Student: The target is a BrnT family toxin from Xanthobacter. Its site mixes arginines and lysines with acidic residues, nonpolar patches and exposed loop backbone. How can an antibody Fv complement all that?

The target sequence: MGETDDLEWDDGKDAANRVKHGLPLSIAGRLFDGRPRLDRQSIKPPQTELRFETFAAIGEDVLLYIWTWRRGKRRAISLRMAKRSERRAYQEAIGGS

The starting design: VH: QVQLQESGPGLVKPSETLSLTCTVSGFSDDWLIIHWVRQAPGKGLEWLGVIIYNGVTQYNTPFTSRLTISVDTSKNQFSLKLSSVTAADTAVYYCARSIATALKHWGQGTLVTVSS VL: EIVLTQSPDFQSVTPKEKVTITCRASQSVDEDLHWYQQKPDQSPKLLIKHAEKLLSGIPSRFSGSGSGTDFTLTINSLEAEDAATYYCQQSESTPWTFGQGTKLEIK

Computed backbone of the complex, before any changes:
């Protein structure tokens, strides 16, 4: 189990995420450092726990982080590149007034 | 800037083990994801496998019985061993680093010839 | 395993012409399709990642499009230095696979 003060993750999920998506779960904390982000609830099954989606940019790349609350911390589930349609939604959300 | 360099013997005898090393420099994090890719002379690119910095691997299916990919994190060296080689294993071997599943950084490649 | 089929295998082209190379996947790879350029005796070079994102330092005459099973690499005004072999590669599932390559030569 890896963690910081505000984030935790399962080491097995971290290894799987690195292999599948090419990114470590440990960097997901950077999406919450005050940079522009879009947060929304995930509606994907199964619904045994509430899951959340956070979009934010690191460099030129918009990333999608999926997480859940666990004991007052965000528990990382997956991290990947945002798809084309998700990038557009993110850009509209941070640029809207 | 990340740099990768392959090294190892250029000639290997049939039935022996091909052994290569990829040395990675120009970075300072612990999440390197390194792939091995080969290219037979005049042919296309063939993905062999991947290793992450903690040693977890995946191999292309035909190679699962002959291929070992490993990492020495103290030296930032990634190794490839391919056992029981034949002439069909003659190729240029590349190591490459992926970021978000795109192979962004490549070594120069090293030709390995399998011959008697 | 996911098979990527490129078309054409070979094309002789005139400078300044528009070149289109296609890559068809045997099953959906979503947007996890990347394009590489390889010149003789050199390593492959990443041009476009995730179907459409042009890498920094790559000329703007290169572009990519597509999702799912059908993808296109376009060179809008070919230059002599673009003579090379081009490969698509999918990263949707392991094993990762490459297309067979498209060789471009100058007429």
């Amino acid at each position: 189990m890896g963690e910081t003060d505000d984030l935790e993750w399962d080491d097995g999920k971290d290894a799987a995420n690195r292999v599948k998506h090419g990114l470590p779960l440990s960097i997901a904390g950077r999406l919450f450092d005050g940079r522009p982000r879009l947060d929304r609830q995930s509606i994907k099954p199964p619904q045994t726990e509430l899951r959340f989606e956070t979009f934010a940019a690191i460099g030129e790349d918009v990333l999608l982080y999926i997480w859940t609350w666990r004991r007052g911390k965000r528990r990382a589930i997956s991290l990947r590149m945002a798809k084309r349609s998700e990038r557009r939604a993110y850009q509209e959300a941070i640029g809207g007034s | 800037q990340v740099q990768l360099q392959e090294s190892g013997p250029g000639l290997v005898k049939p039935s022996e083990t091909l052994s290569l090393t990829c040395t990675v420099s120009g970075f300072s994090d612990d999440w390197l994801i390194i792939h091995w890719v080969r290219q037979a002379p005049g042919k296309g690119l063939e993905w062999l496998g991947v290793i992450i910095y903690n040693g977890v691997t995946q191999y292309n299916t035909p190679f699962t019985s002959r291929l070992t990919i490993s990492v020495d994190t103290s030296k930032n060296q990634f190794s490839l061993k391919l056992s029981s080689v034949t002439a069909a294993d003659t190729a240029v071997y590349y190591c490459a680093r992926s970021i978000a599943t795109a192979l962004k950084h490549w070594g120069q490649g090293t030709l390995v010839t399998v011959s008697s | 395993e996911i098979v990527l089929t490129q078309s054409p295998d070979f094309q002789s082209v005139t400078p300044k012409e528009k070149v289109t190379i296609t890559c068809r996947a045997s099953q959906s790879v979503d947007e996890d399709l990347h394009w590489y350029q390889q010149k003789p005796d050199q390593s492959p070079k990443l041009l476009i990642k995730h179907a459409e994102k042009l890498l920094s330092g790559i000329p703007s005459r290169f572009s990519g499009s597509g999702s799912g099973t059908d993808f296109t690499l376009t060179i809008n005004s070919l230059e002599a230095e673009d003579a090379a072999t081009y490969y698509c590669q999918q990263s949707e599932s392991t094993p990762w696979t490459f297309g067979q390559g498209t060789k471009l030569e100058i007429k």

Tutor: We can compare variants, bearing in mind that every structure and outcome here is computed, not measured. Numbering runs sequentially along each chain. Binder residues carry VH or VL, and the others are the target's. Each step modifies the working design, the best so far.

Student: Is VL K53L a better binder, worse, or equivalent?

Tutor: Far better, as predicted, so it becomes the working design. Lysine hydrogen-bonds to the E60 backbone, whereas leucine rests against R87. Removing a positive charge near that arginine plausibly helps.

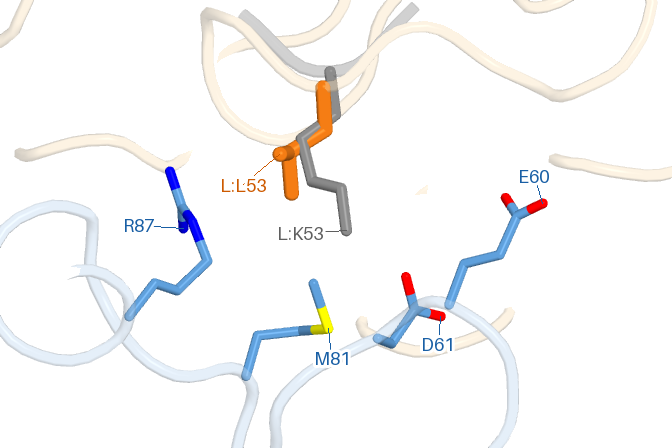
VL K53L near E60 and R87, with the old side chain gray, the new one orange and target residues blue. In every panel, a dashed line is a polar contact in that particular model; a bond that most other predictions lack is treated as absent in the text.

Student: How would you characterise VH T101S with VL E52D?

Tutor: Predicted binding is impaired. Serine trades threonine's packing against H21 for hydrogen bonds to the backbone of K20, H21 and G22. Aspartate keeps the salt bridges to R84 and R87 but stops packing against R84. Either loss could matter.

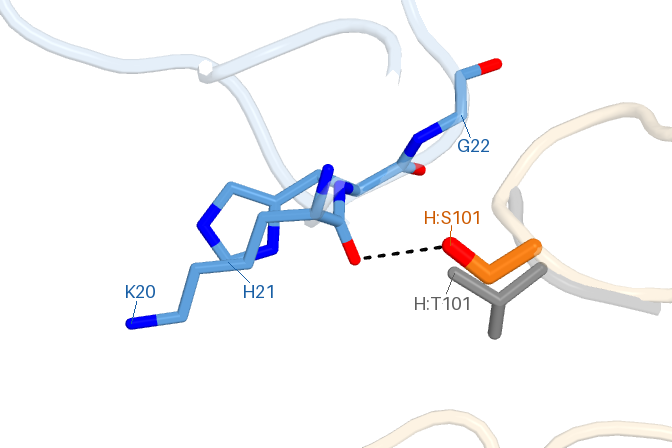
VH T101S beside K20, H21 and G22.

Student: True or false: VH T101G strengthens binding.

Tutor: False; modelled binding gets much weaker. Glycine only grazes H21 and G22, apparently leaving nothing here to replace threonine's contact with H21.

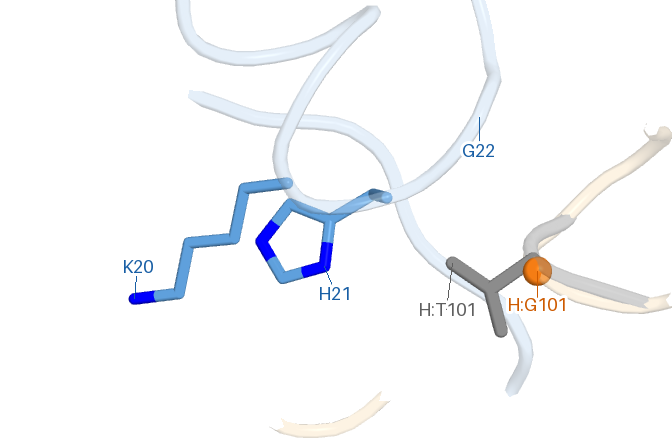
VH T101G beside K20, H21 and G22.

Student: Does VH A100H improve or worsen binding?

Tutor: It is predicted to worsen it greatly. Histidine keeps alanine's contacts with L23 and M81 and reaches D61 and L63, but the backbone hydrogen bond with G22 disappears. Its bulk may displace the binder's loop.

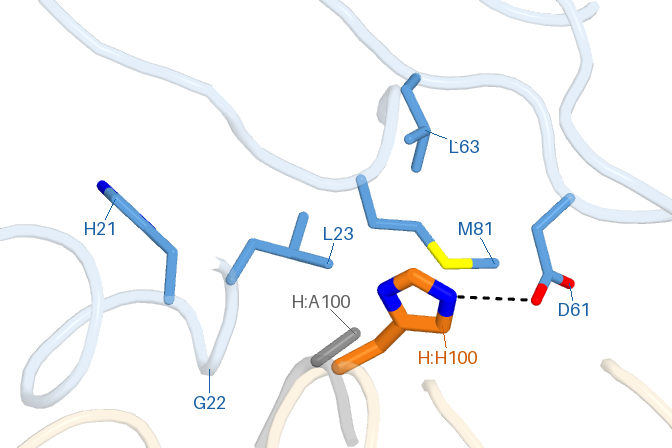
VH A100H among G22, L23, D61, L63 and M81.

Student: How does VH T101E compare with the working design?

Tutor: It probably underperforms. Glutamate lies against K20 as well as H21 and hydrogen-bonds to H21, so the contacts don't explain the decline.

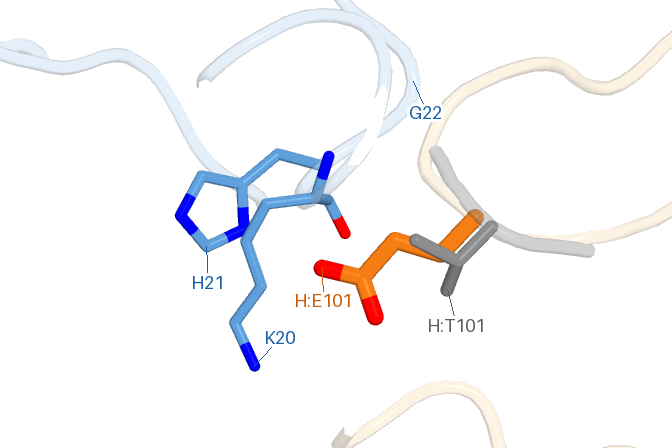
VH T101E beside K20, H21 and G22.

Student: VH I33D with VH Y53D: better, worse, or equivalent?

Tutor: A better predicted binder, and both carry forward. Isoleucine packs against R18 and G22, while tyrosine has no lasting contact. Both aspartates form salt bridges with R18, whose guanidinium group can serve several partners. VH W31 also gains contact with R18 and I27, and the VH L32 backbone hydrogen-bonds to R18. Neither substitution can take sole credit.

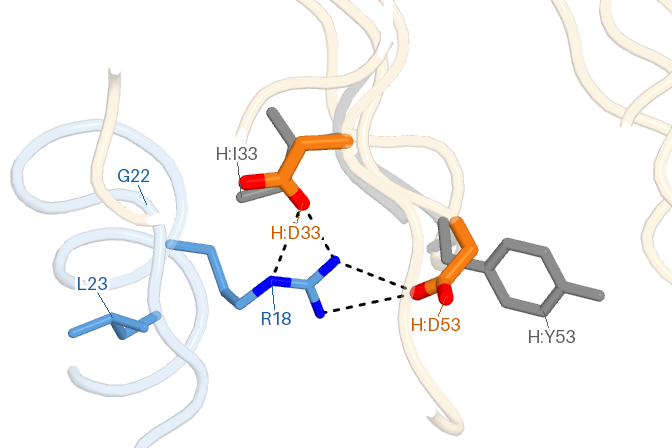
VH I33D and VH Y53D near R18 and G22.

Student: What is the outcome of VH D33Y with VH T101H?

Tutor: Severely impaired binding, in the model. Histidine adds hydrogen bonds to the V19 and G22 backbone, but tyrosine replaces an R18 salt bridge with packing, and the contacts just gained by VH W31 and VH L32 vanish. Disruption around R18 is a plausible contributor.

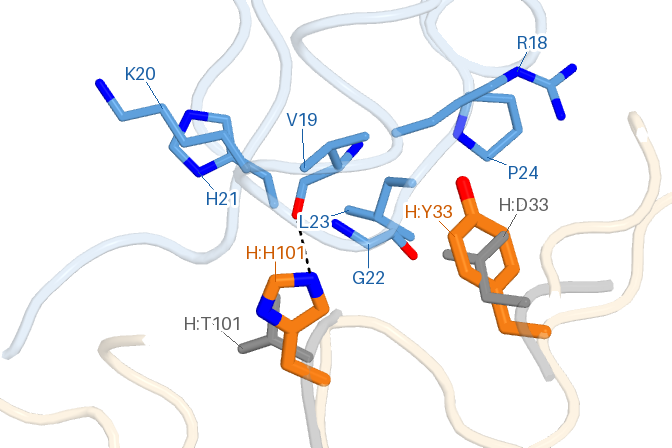
VH D33Y and VH T101H along R18 to P24.

Student: True or false: VH S98F strengthens binding.

Tutor: False; predicted binding is essentially unchanged, so serine stays. Phenylalanine covers K20, H21 and G22, where serine makes no consistent contact. Loss of the VH L32 bond to R18 may offset that gain.

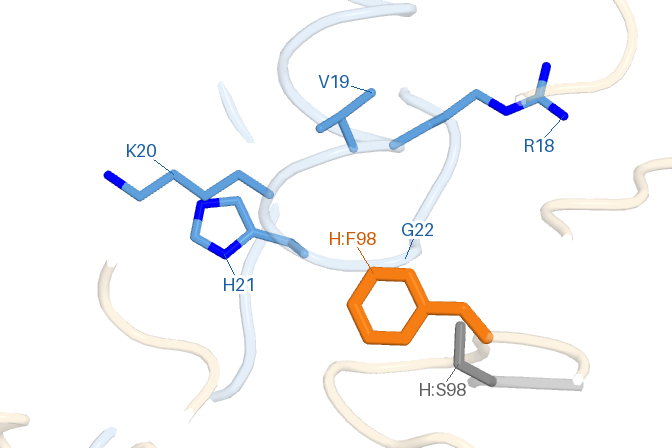
VH S98F beside K20, H21 and G22.

Student: Does VL E52D alone improve or worsen things?

Tutor: Neither; it looks neutral in the prediction and isn't kept. Packing against R84 goes, but both salt bridges survive, suggesting that charge matters more than reach. It also hints that VH T101S is the liability in their earlier pairing.

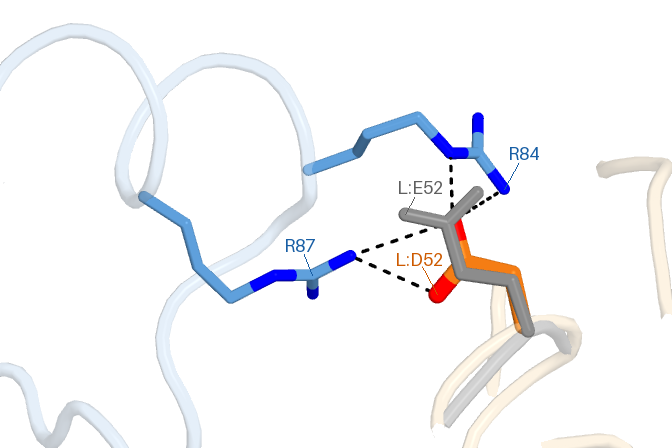
VL E52D with R84 and R87.

Student: How do VH Q58S and VL L53Q fare together?

Tutor: They probably fall far short of the working design. Serine loses glutamine's contact with V19. VL Q53 still lies against R87, though it is more polar than leucine, and VL E31 loses its salt bridges to R84 and R87. Either chain could be responsible.

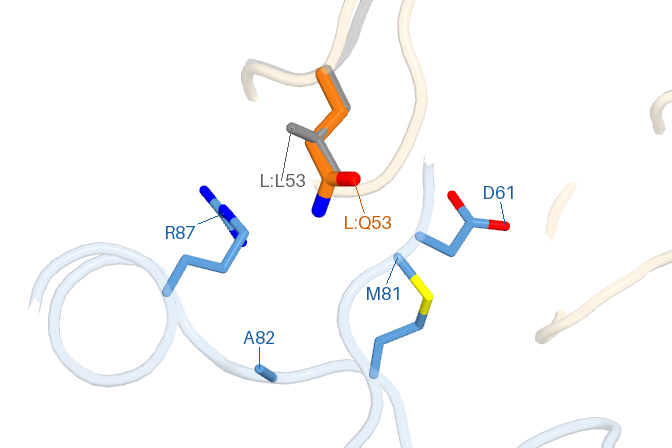
VL L53Q near M81 and R87.

Student: VH S98F with VH T101G: better, worse, or equivalent?

Tutor: Better, by prediction, and both join the working design. Phenylalanine again covers K20, H21 and G22, while glycine exchanges threonine's packing for a backbone hydrogen bond with H21. This time the VH L32 bond to R18 survives. Since phenylalanine alone is neutral, glycine helps in this setting, despite its earlier cost. Perhaps the ring takes over the packing and glycine gives it room.

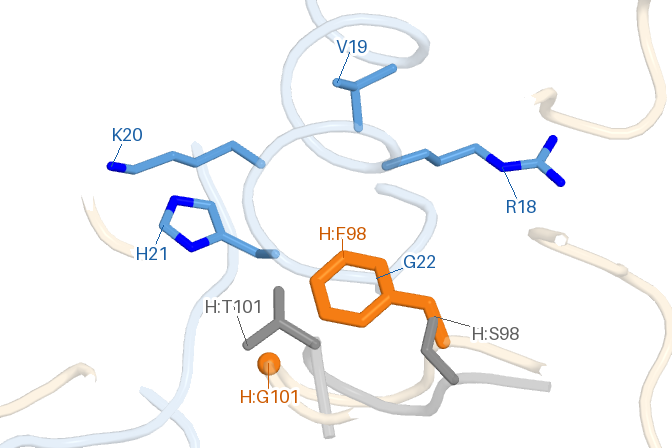
VH S98F and VH T101G beside K20, H21 and G22.

Student: How would you characterise VH W31V with VH L32Y?

Tutor: Computed binding is impaired. Valine keeps tryptophan's contacts with R18 and P24 but misses I27, while tyrosine preserves the backbone bond to R18. VH A100 also loses its H21 bond and L23 contact. The smaller nonpolar surface may contribute.

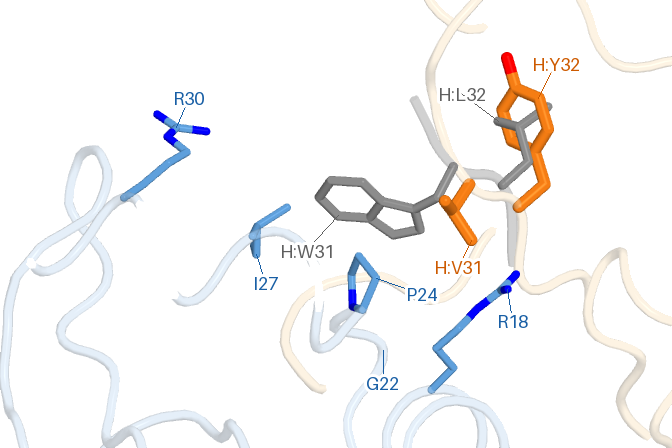
VH W31V and VH L32Y near R18, P24 and I27.

Student: True or false: VH F98V with VL E52D strengthens binding.

Tutor: False; it is expected to weaken. Valine merely brushes G22, giving up the ring's packing, while aspartate retains both salt bridges. As VL E52D is neutral earlier, the missing ring is the likelier cause.

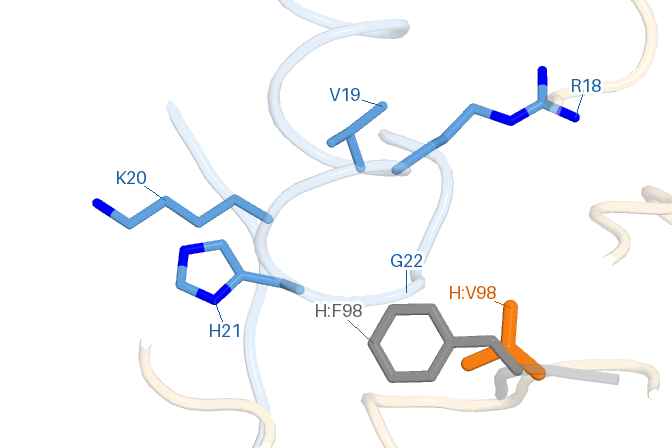
VH F98V beside K20, H21 and G22.

Student: Do VH D33S and VH I99F improve or worsen binding?

Tutor: The prediction is that they worsen it. Phenylalanine reaches L23, where isoleucine hardly meets the target, but serine gives up the R18 salt bridge, and the VH L32 bond goes too. The new packing seemingly cannot compensate.

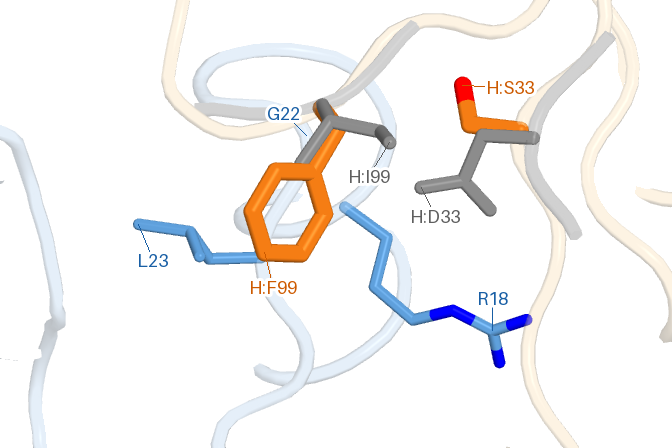
VH D33S and VH I99F near R18 and L23.

Student: How does VH W31Y with VH F98D compare?

Tutor: It probably underperforms by a wide margin. Tyrosine keeps P24 but loses R18 and I27. Aspartate abandons the ring's packing and forms no salt bridge, possibly leaving a charge poorly solvated.

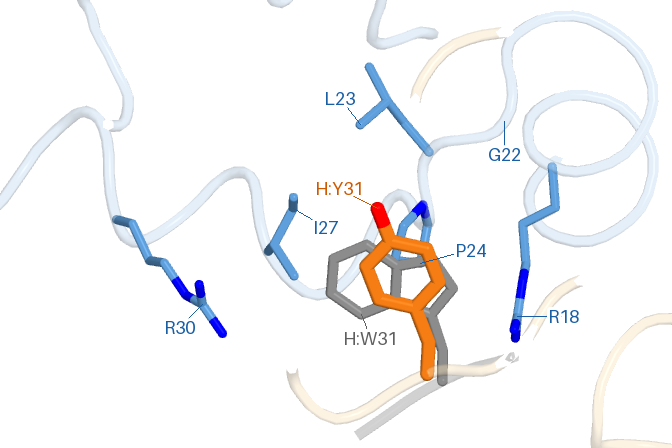
VH W31Y near R18, P24 and I27.

Student: VH L32Q with VH F98N: better, worse, or equivalent?

Tutor: A worse predicted binder. With glutamine, the backbone bond to R18 is lost, and asparagine only skims R18 and G22. As with the other replacements of VH F98, VH A100 loses its bond to H21, suggesting that the ring helps seat the loop.

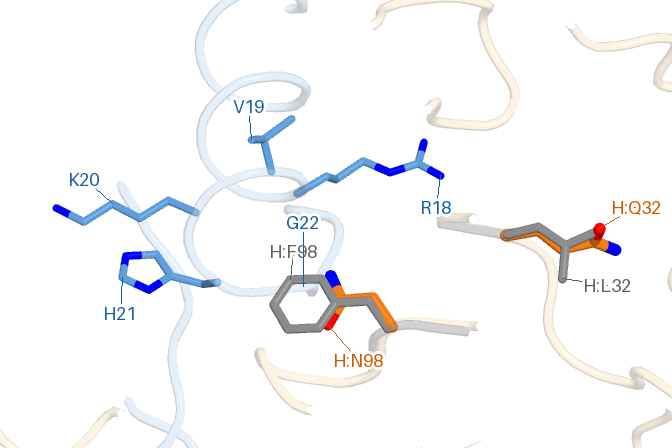
VH L32Q and VH F98N along R18 to G22.

Student: What is the outcome of VH D33Q with VL E52Q?

Tutor: Modelled binding is impaired. VH Q33 hydrogen-bonds to the R18 and V19 backbone, and VL Q52 to R84, but their predecessors' salt bridges are gone. Neutral amides seem a poor substitute for charge at one or both positions.

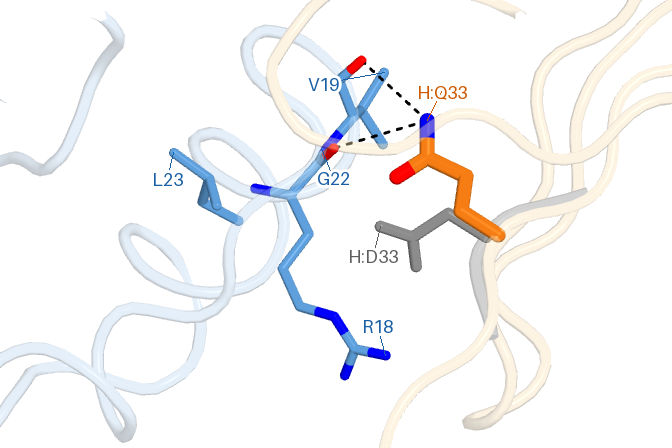
VH D33Q near R18 and V19.

Student: True or false: VH A100S with VL D30S strengthens binding.

Tutor: False; predicted binding is about the same, so neither is kept. VH S100 retains the backbone bonds to H21 and G22, trading L23 packing for a hydrogen bond to D61. VL S30 loses the K83 salt bridge. The effects may be small or may cancel.

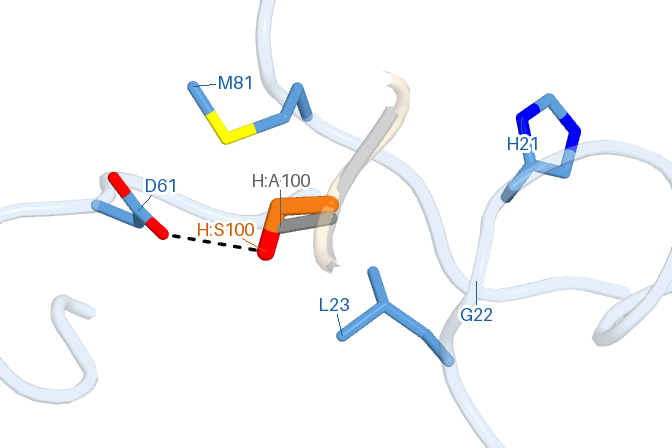
VH A100S among H21, G22, L23, D61 and M81.

Student: Which design comes out best overall?

Tutor: The one carrying VL K53L with VH I33D, VH Y53D, VH S98F and VH T101G. It is predicted to bind far better than the start, with a confidently modelled interface.

Its sequence: VH: QVQLQESGPGLVKPSETLSLTCTVSGFSDDWLDIHWVRQAPGKGLEWLGVIIDNGVTQYNTPFTSRLTISVDTSKNQFSLKLSSVTAADTAVYYCARFIAGALKHWGQGTLVTVSS VL: EIVLTQSPDFQSVTPKEKVTITCRASQSVDEDLHWYQQKPDQSPKLLIKHAELLLSGIPSRFSGSGSGTDFTLTINSLEAEDAATYYCQQSESTPWTFGQGTKLEIK

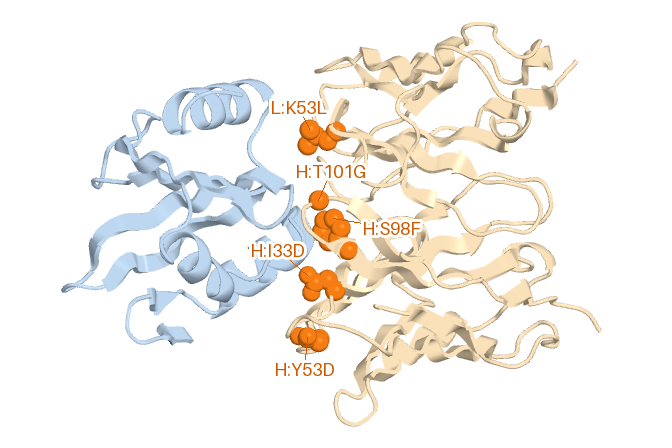
The final complex, with the target pale blue, the binder pale orange and side chains that differ from the start as orange spheres.

Student: So what does this target want from a binder?

Tutor: The predictions favor carboxylates facing its arginines: VH D33 and VH D53 at R18, VL E31 at R84, and glutamate or aspartate at VL 52 for R84 and R87. Beside R87, they prefer leucine to lysine at VL 53.

They also favor large aromatic surfaces, with VH W31 against R18, P24 and I27, and VH F98 across K20 to G22. Small residues suit the approach to the H21 and G22 backbone: alanine or perhaps serine at VH 100, and glycine at VH 101 when VH F98 accompanies it.

They argue against histidine's bulk at VH 100, neutralising the acids that face arginines, and shrinking the aromatic residues, though the last two lessons rest on paired substitutions. Extra hydrogen bonds alone are no reliable route to better predicted binding.